A tryptophan beside an open strand edge marks this site on mycothiol acetyltransferase, a bacterial enzyme, with a patch rich in aromatic side chains nearby. The binder is an 89-residue miniprotein. All structures here are models, and each verdict on binding is a prediction drawn from them, not a measurement.

Target sequence: MLIRPAGTGDELGVATVHVRSWQAAYRGLLPDAYLDGLRPEDRAAGYNFGTSDPERIRPIVAVDGDTVRGFAAFGPSRDNTDGTDGELYAIYVHPGHWGGGYGRALITEARRLLAQRYQQAILWVLVGNDQARRFYLADGWADEGTRRTDEMFGVTVDETRFRRTLR

Starting binder: MPSPAERALRRVLRANAEAILALAGSDVDIVRFRRDGYIVDVSFDPRRRVFRFSVYPGDFDDFDPNFENMEEFEVPLAEVEAIYAEVAR

Predicted starting complex, target first:
């Protein structure tokens, strides 16, 4: 496997991983009609990984030959405005490839890139997502105890904030 | 002239004034709403007695890396109480 920045042509592969991961992770939590209506093509149309805009944060991808198996998106924390913290916005591996080391490779590279600018980073974990919680704890993140509620299609979900020193 | 983000914030306030007020006595630190293509994060500062709003473009996957359009607002507790009293009529 190779970890690299997303580039032109990766939009559909990233969107496919995103949609399939949501369909697997939120089954039973969000309406079936919403999940089943998600289409990778619609989401890919909103991406532009070929941009040279230095203000756009480009995700990294885990690729196997020409196939995107996972991605991670990260950048400045949305929780503070002084620019001191980074944030892992998303990390997803295609459900058919869980346990193949893609997630560990992605988060290791995401932390390395975030460490170039930030001393610490945060992420948000859904309460009850024990698999994600175990993954982040194993990678050295700590449950900070900060709580957020999030309304998603008429369902309120609870999240906690995790934090990690990067350098 | 209010920005689109400020308009979304004002709609969230009017629709959710009771839930926002409840945050002041809650062990939840942030409540997130979604309105008009915006994400609206609300927290309460008990020392200043204000609600702090971070309002930015986004949808349900909040993966979009473009944060240049984030706007921040503060609304006093008394103003949210007044909004709640008005909409509860």
């Amino acid at each position: 496997m190779l970890i690299r920045p997303a580039g032109t042509g990766d939009e559909l592969g990233v969107a496919t991983v995103h949609v399939r991961s949501w369909q697997a992770a939120y089954r039973g939590l969000l309406p079936d009609a919403y999940l089943d209506g998600l289409r990778p093509e619609d989401r890919a149309a909103g991406y532009n990984f070929g941009t040279s805009d230095p203000e756009r944060i480009r995700p990294i991808v885990a690729v196997d030959g020409d196939t995107v198996r996972g991605f991670a998106a990260f950048g400045p924390s949305r929780d503070n405005t002084d620019g001191t913290d980074g944030e892992l916005y998303a990390i997803y591996v295609h459900p058919g490839h869980w346990g193949g080391g893609y997630g560990r490779a992605l988060i290791t590279e995401a932390r390395r890139l975030l460490a170039q600018r930030y001393q610490q980073a945060i992420l948000w974990v859904l309460v009850g997502n024990d698999q994600a919680r175990r993954f982040y704890l194993a990678d050295g993140w700590a449950d900070e105890g900060t709580r957020r509620t999030d309304e998603m299609f008429g369902v309120t979900v609870d999240e906690t904030r995790f934090r990690r020193t990067l350098r | 002239m209010p920005s689109p983000a400020e308009r979304a914030l004002r709609r969230v306030l009017r629709a959710n004034a009771e839930a926002i007020l409840a945050l002041a006595g809650s062990d939840v630190d942030i409540v997130r709403f979604r309105r008009d293509g915006y994400i609206v994060d609300v927290s309460f500062d008990p020392r200043r007695r204000v609600f702090r709003f971070s309002v930015y473009p986004g949808d349900f996957d909040d993966f979009d890396p473009n944060f240049e359009n984030m706007e921040e607002f503060e609304v006093p507790l008394a103003e949210v109480e007044a909004i709640y009293a008005e909409v509860a009529r």

Binder residues 29 to 32 pair backbone to backbone with target residues 147 to 151, placing binder Ile30 against target Trp124. A binder loop, residues 60 to 68, covers the aromatic patch. Each step mutates the reference, the best binder so far, and is compared with it.

Step 1 changes arginine 32 to tyrosine, aspartate 61 to glutamate and phenylalanine 63 to isoleucine, and is predicted to impair binding severely. No reliable complex emerges, so new contacts cannot be read. In the reference, Arg32 pairs with the target strand, Asp61 forms a salt bridge with target Arg43, and Phe63 nestles among target His18, Tyr47 and Phe71. Isoleucine may fill that hollow poorly, but the mutations cannot be separated.

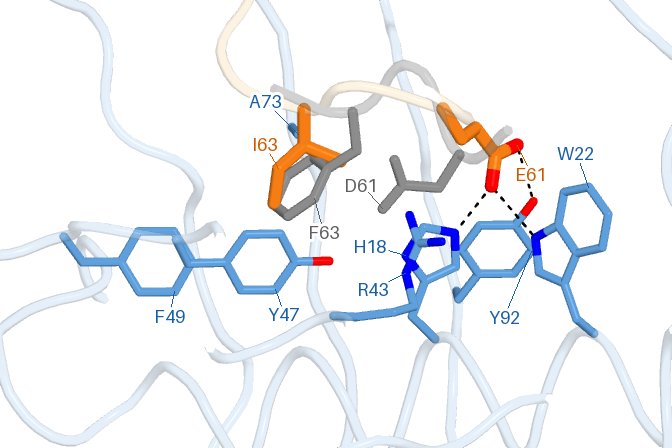
Phenylalanine 63 to isoleucine and aspartate 61 to glutamate near target His18, Trp22, Arg43 and Tyr47, with old side chains gray, new ones orange and target residues blue. In every panel, a dashed line is a polar contact in that particular model; only those that persist from model to model count as bonds in the text.

Step 2, aspartate 29 to glutamate with arginine 32 to histidine, is also predicted to impair binding severely. Again the model cannot place the binder with confidence. Both original residues hydrogen-bond to the backbone of the target strand, Asp29 at Arg147 and Arg32 at Thr149 and Glu151, so disturbed pairing is a plausible cause.

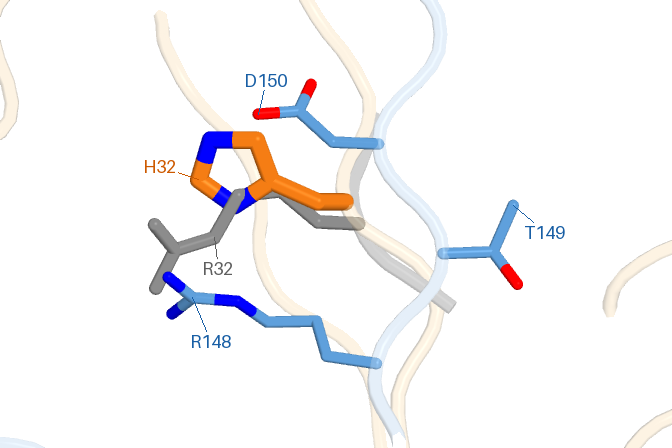
Arginine 32 to histidine beside target Arg148, Thr149 and Asp150.

In step 3, asparagine 16 to lysine is predicted to improve binding. The asparagine, on the binder's first helix, has no lasting contact, whereas the longer, positive lysine makes a salt bridge with target Glu151. That charge pairing probably explains the gain, though binder Arg34 also picks up target Met152 and binder Asp61 hydrogen-bonds to target His18. This design becomes the reference.

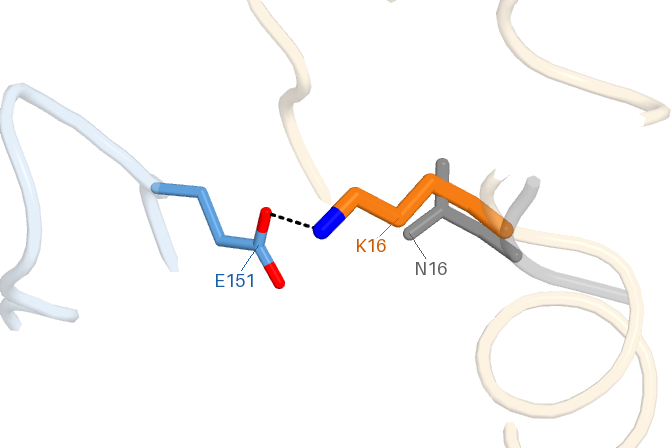
Asparagine 16 to lysine with target Glu151.

Step 4 takes arginine 34 to phenylalanine and aspartate 61 to histidine, which is predicted to impair binding. Phe34, on the binder's first strand, still rests on target Met152 but gives up the salt bridge to target Asp150. His61 hydrogen-bonds to target Tyr34 and Arg43, which apparently does not make up for leaving that acid without its partner.

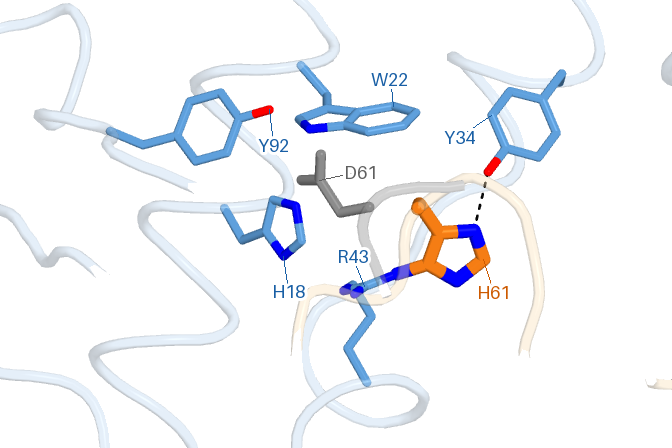
Aspartate 61 to histidine among target His18, Trp22, Tyr34 and Arg43.

Lysine 16 to isoleucine and phenylalanine 60 to leucine, in step 5, are together predicted to impair binding. Isoleucine cannot keep the salt bridge to target Glu151. Leu60 only grazes target Met152, where the phenylalanine ring lay against target Trp22, Tyr34 and Phe153. Either loss could matter.

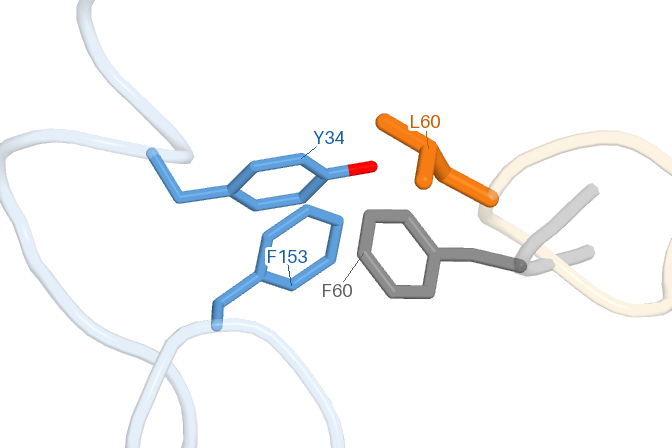
Phenylalanine 60 to leucine near target Tyr34 and Phe153, with the old binder overlaid on the new pose.

Step 6 combines arginine 34 to histidine, phenylalanine 60 to proline and aspartate 64 to phenylalanine, and is predicted to improve binding. His34 trades the salt bridge with target Asp150 for a hydrogen bond. Pro60 sits on target Met152 and Phe153 and may stiffen the loop. Position 64 exchanges a salt bridge to target Arg56 for nonpolar contact with target Tyr47, Phe49, Ile57 and Pro59. Covering that surface is an appealing explanation, though no mutation is isolated. All three carry forward.

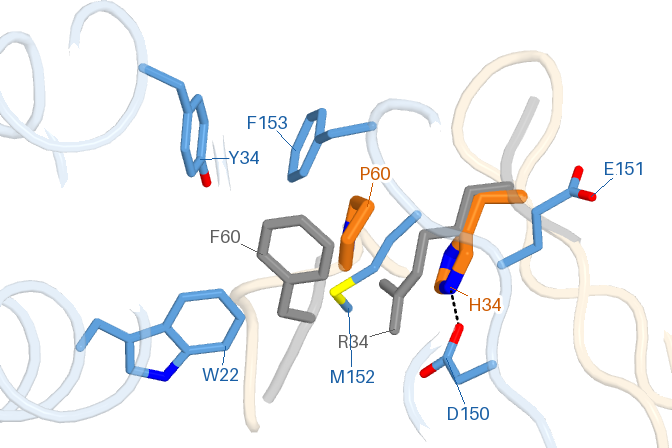
Phenylalanine 60 to proline and arginine 34 to histidine beside target Asp150, Met152 and Phe153.

For step 7, arginine 32 to asparagine, proline 60 to leucine and phenylalanine 63 to proline, the set is predicted to impair binding. Asn32 preserves the strand pairing and hydrogen-bonds to target Asp150, but binder His34 loses its own bond there. Leu60 lets go of target Phe153, and Pro63 no longer reaches target Tyr47, Ala73 or Ala90. Thinner packing by the loop is a likely cost.

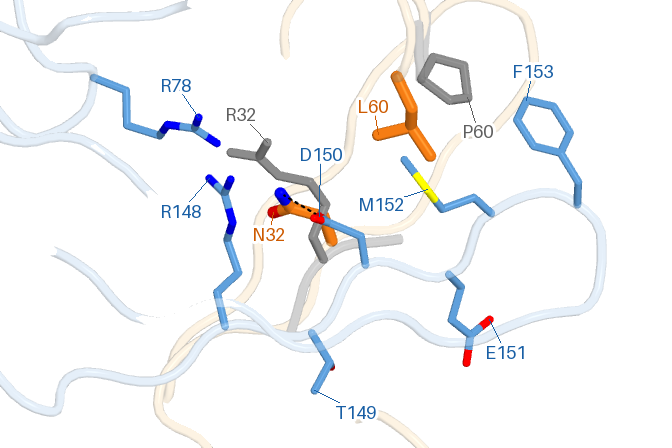
Arginine 32 to asparagine and proline 60 to leucine along target residues 148 to 153.

Step 8 brings aspartate 27 to leucine, valine 31 to leucine and aspartate 61 to glutamate, and is predicted to impair binding sharply. Leu31 makes fuller contact with target Thr149, and Glu61 keeps the salt bridge to target Arg43 while slipping off Trp22. Leu27, in the loop before the paired strand, forfeits the salt bridge to target Arg147, which makes it the leading suspect.

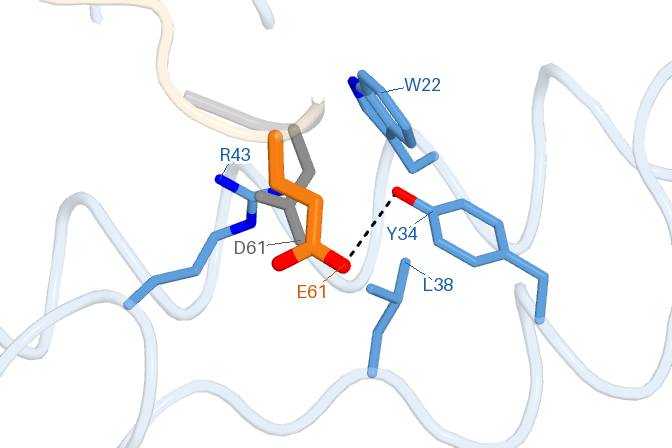
Aspartate 61 to glutamate near target Trp22, Tyr34, Leu38 and Arg43.

Step 9 makes the mutations aspartate 29 to arginine, arginine 32 to isoleucine and phenylalanine 67 to methionine. It is predicted to impair binding. Ile32 retains its backbone bonds, but binder residues 29 and 30 both lose theirs to target Arg147, perhaps because Arg29 brings a like charge too close. Met67 touches only target Arg78, whereas the ring also covered Pro76, Ser77 and Tyr89.

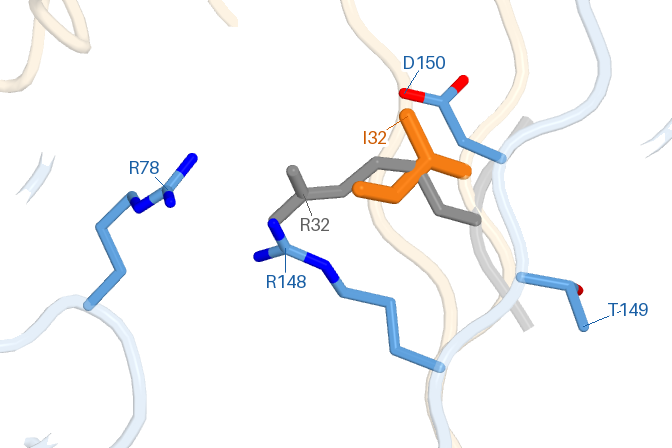
Arginine 32 to isoleucine by target Arg78, Arg148, Thr149 and Asp150.

With aspartate 61 to glutamate and glutamate 72 to tyrosine, step 10 is predicted to impair binding. Glu61 reproduces the aspartate's contacts, and Tyr72, on the binder's fourth strand, leans more fully on target Thr81. The contacts do not account for the decline.

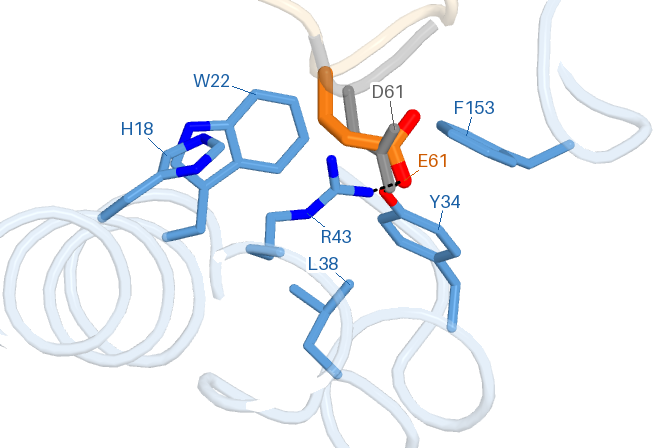
Aspartate 61 to glutamate with target His18, Trp22, Tyr34 and Arg43.

Step 11, isoleucine 30 to leucine alone, is predicted to impair binding. Leucine touches the same target residues, Trp124 and Arg148, and keeps the backbone bonds. The cause may be subtler: isoleucine branches next to the backbone, which favors a strand and could fit the tryptophan more snugly.

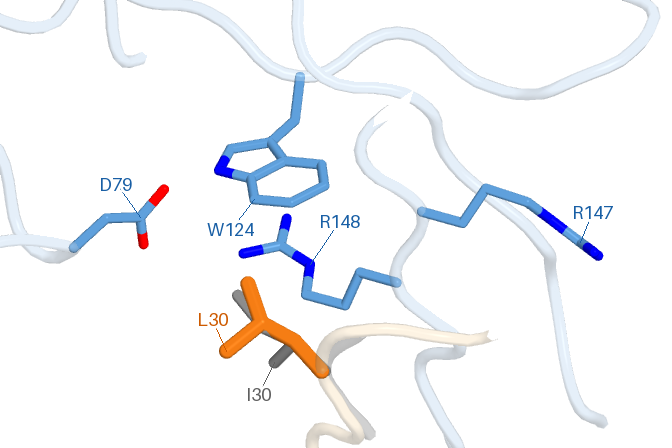
Isoleucine 30 to leucine beside target Trp124, Arg147 and Arg148.

Valine 31 to isoleucine, aspartate 61 to glutamate and glutamate 72 to glutamine make up step 12, which is predicted to leave binding about the same. Positions 31 and 72 still just brush target Thr149 and Thr81, and Glu61 again matches aspartate. Glutamate thus seems tolerable at 61, pointing toward Tyr72 as the problem in step 10. The reference stays.

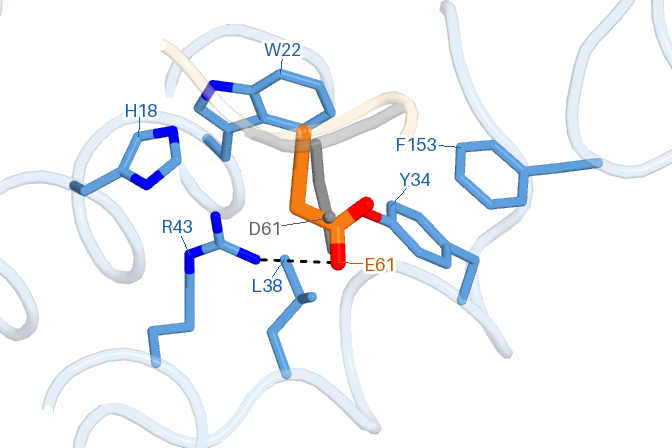
Aspartate 61 to glutamate amid target His18, Trp22, Tyr34 and Arg43.

In step 13, phenylalanine 64 to methionine plus phenylalanine 67 to leucine is predicted to improve binding. Met64 holds target Tyr47, Phe49 and Ile57 but not Pro59, while Leu67 keeps target Pro76 and Arg78 and releases Ser77 and Tyr89. Shrinking contacts do not explain a gain, though slimmer side chains may let the loop settle more easily. Both enter the reference.

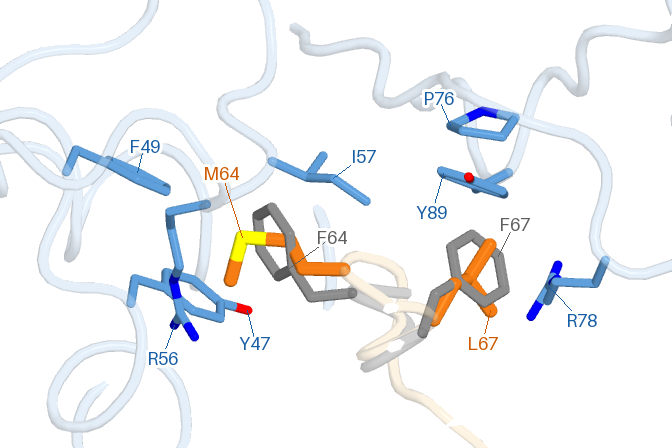
Phenylalanine 64 to methionine and phenylalanine 67 to leucine near target Tyr47, Phe49, Ile57, Pro76 and Arg78.

Step 14 tries valine 42 to alanine, methionine 64 to phenylalanine and glutamate 72 to aspartate, and is predicted to impair binding. Phe64 shifts from target Phe49 and Ile57 toward Pro59 and Ala73, and the shorter Asp72 nearly loses target Thr81. Position 42, on the binder's second strand, has no lasting target contact, so any effect there may come through the fold.

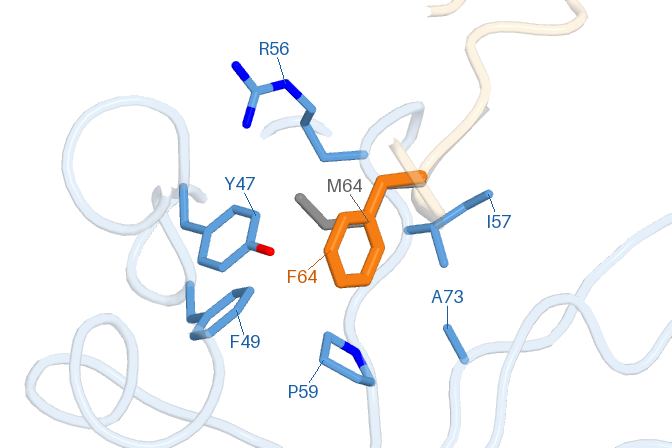
Methionine 64 to phenylalanine among target Tyr47, Phe49, Ile57, Pro59 and Ala73.

Step 15, with alanine 19 to serine, valine 31 to leucine and methionine 64 to phenylalanine, is predicted to have little effect on binding. Ser19, on the first helix, skims target Glu151. Leu31 meets target Thr149 as binder Val28 leaves it, and Phe64 lies on target Phe49 and Pro59. Phenylalanine at 64 therefore need not be harmful, and Leu31 alone is unlikely to explain step 8.

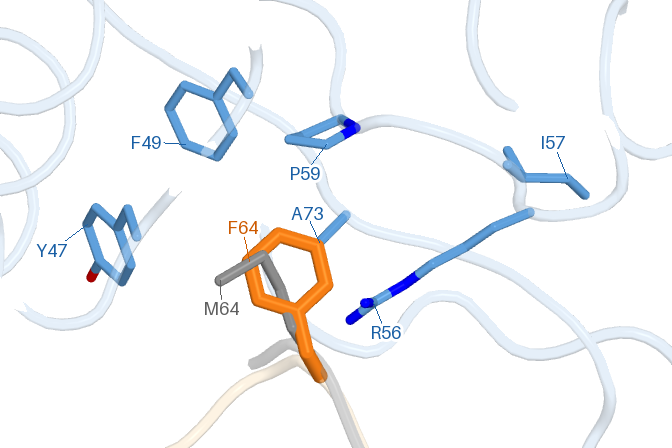
Methionine 64 to phenylalanine near target Tyr47, Phe49, Ile57 and Pro59.

The best design is that of step 13, predicted to bind far better than the start. It carries Lys16, His34, Pro60, Met64 and Leu67.

Final binder: MPSPAERALRRVLRAKAEAILALAGSDVDIVRFHRDGYIVDVSFDPRRRVFRFSVYPGDPDDFMPNLENMEEFEVPLAEVEAIYAEVAR

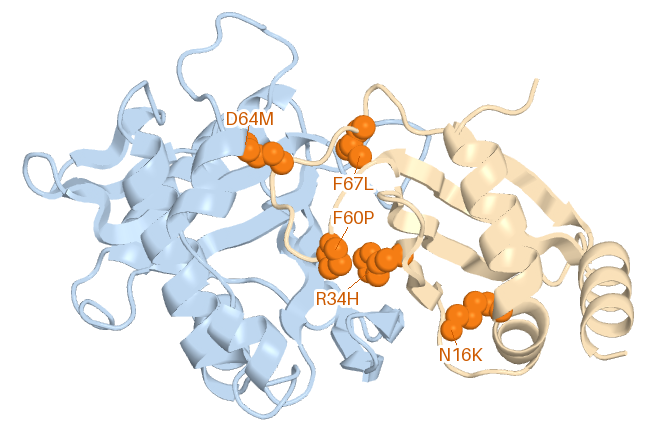
The final complex, with the target pale blue, the binder pale orange and side chains that differ from the start as orange spheres.

Against this target, the predictions favor an intact paired strand, with isoleucine rather than leucine at binder position 30 and lysine at 16 reaching target Glu151. These two have the cleanest evidence, since each is tested alone. Combined mutations suggest keeping Asp27 and Asp29 by target Arg147, keeping Arg32, and offering target Asp150 a hydrogen-bond donor from position 34.

In the binder loop, they favor proline at 60, an acid at 61 facing target Arg43, phenylalanine filling the hollow at 63, methionine or phenylalanine at 64, and leucine at 67. They count against stripping the acids near target Arg147, shrinking residue 63, and probably placing a bulky ring at 72. Added contact alone does not ensure better predicted binding.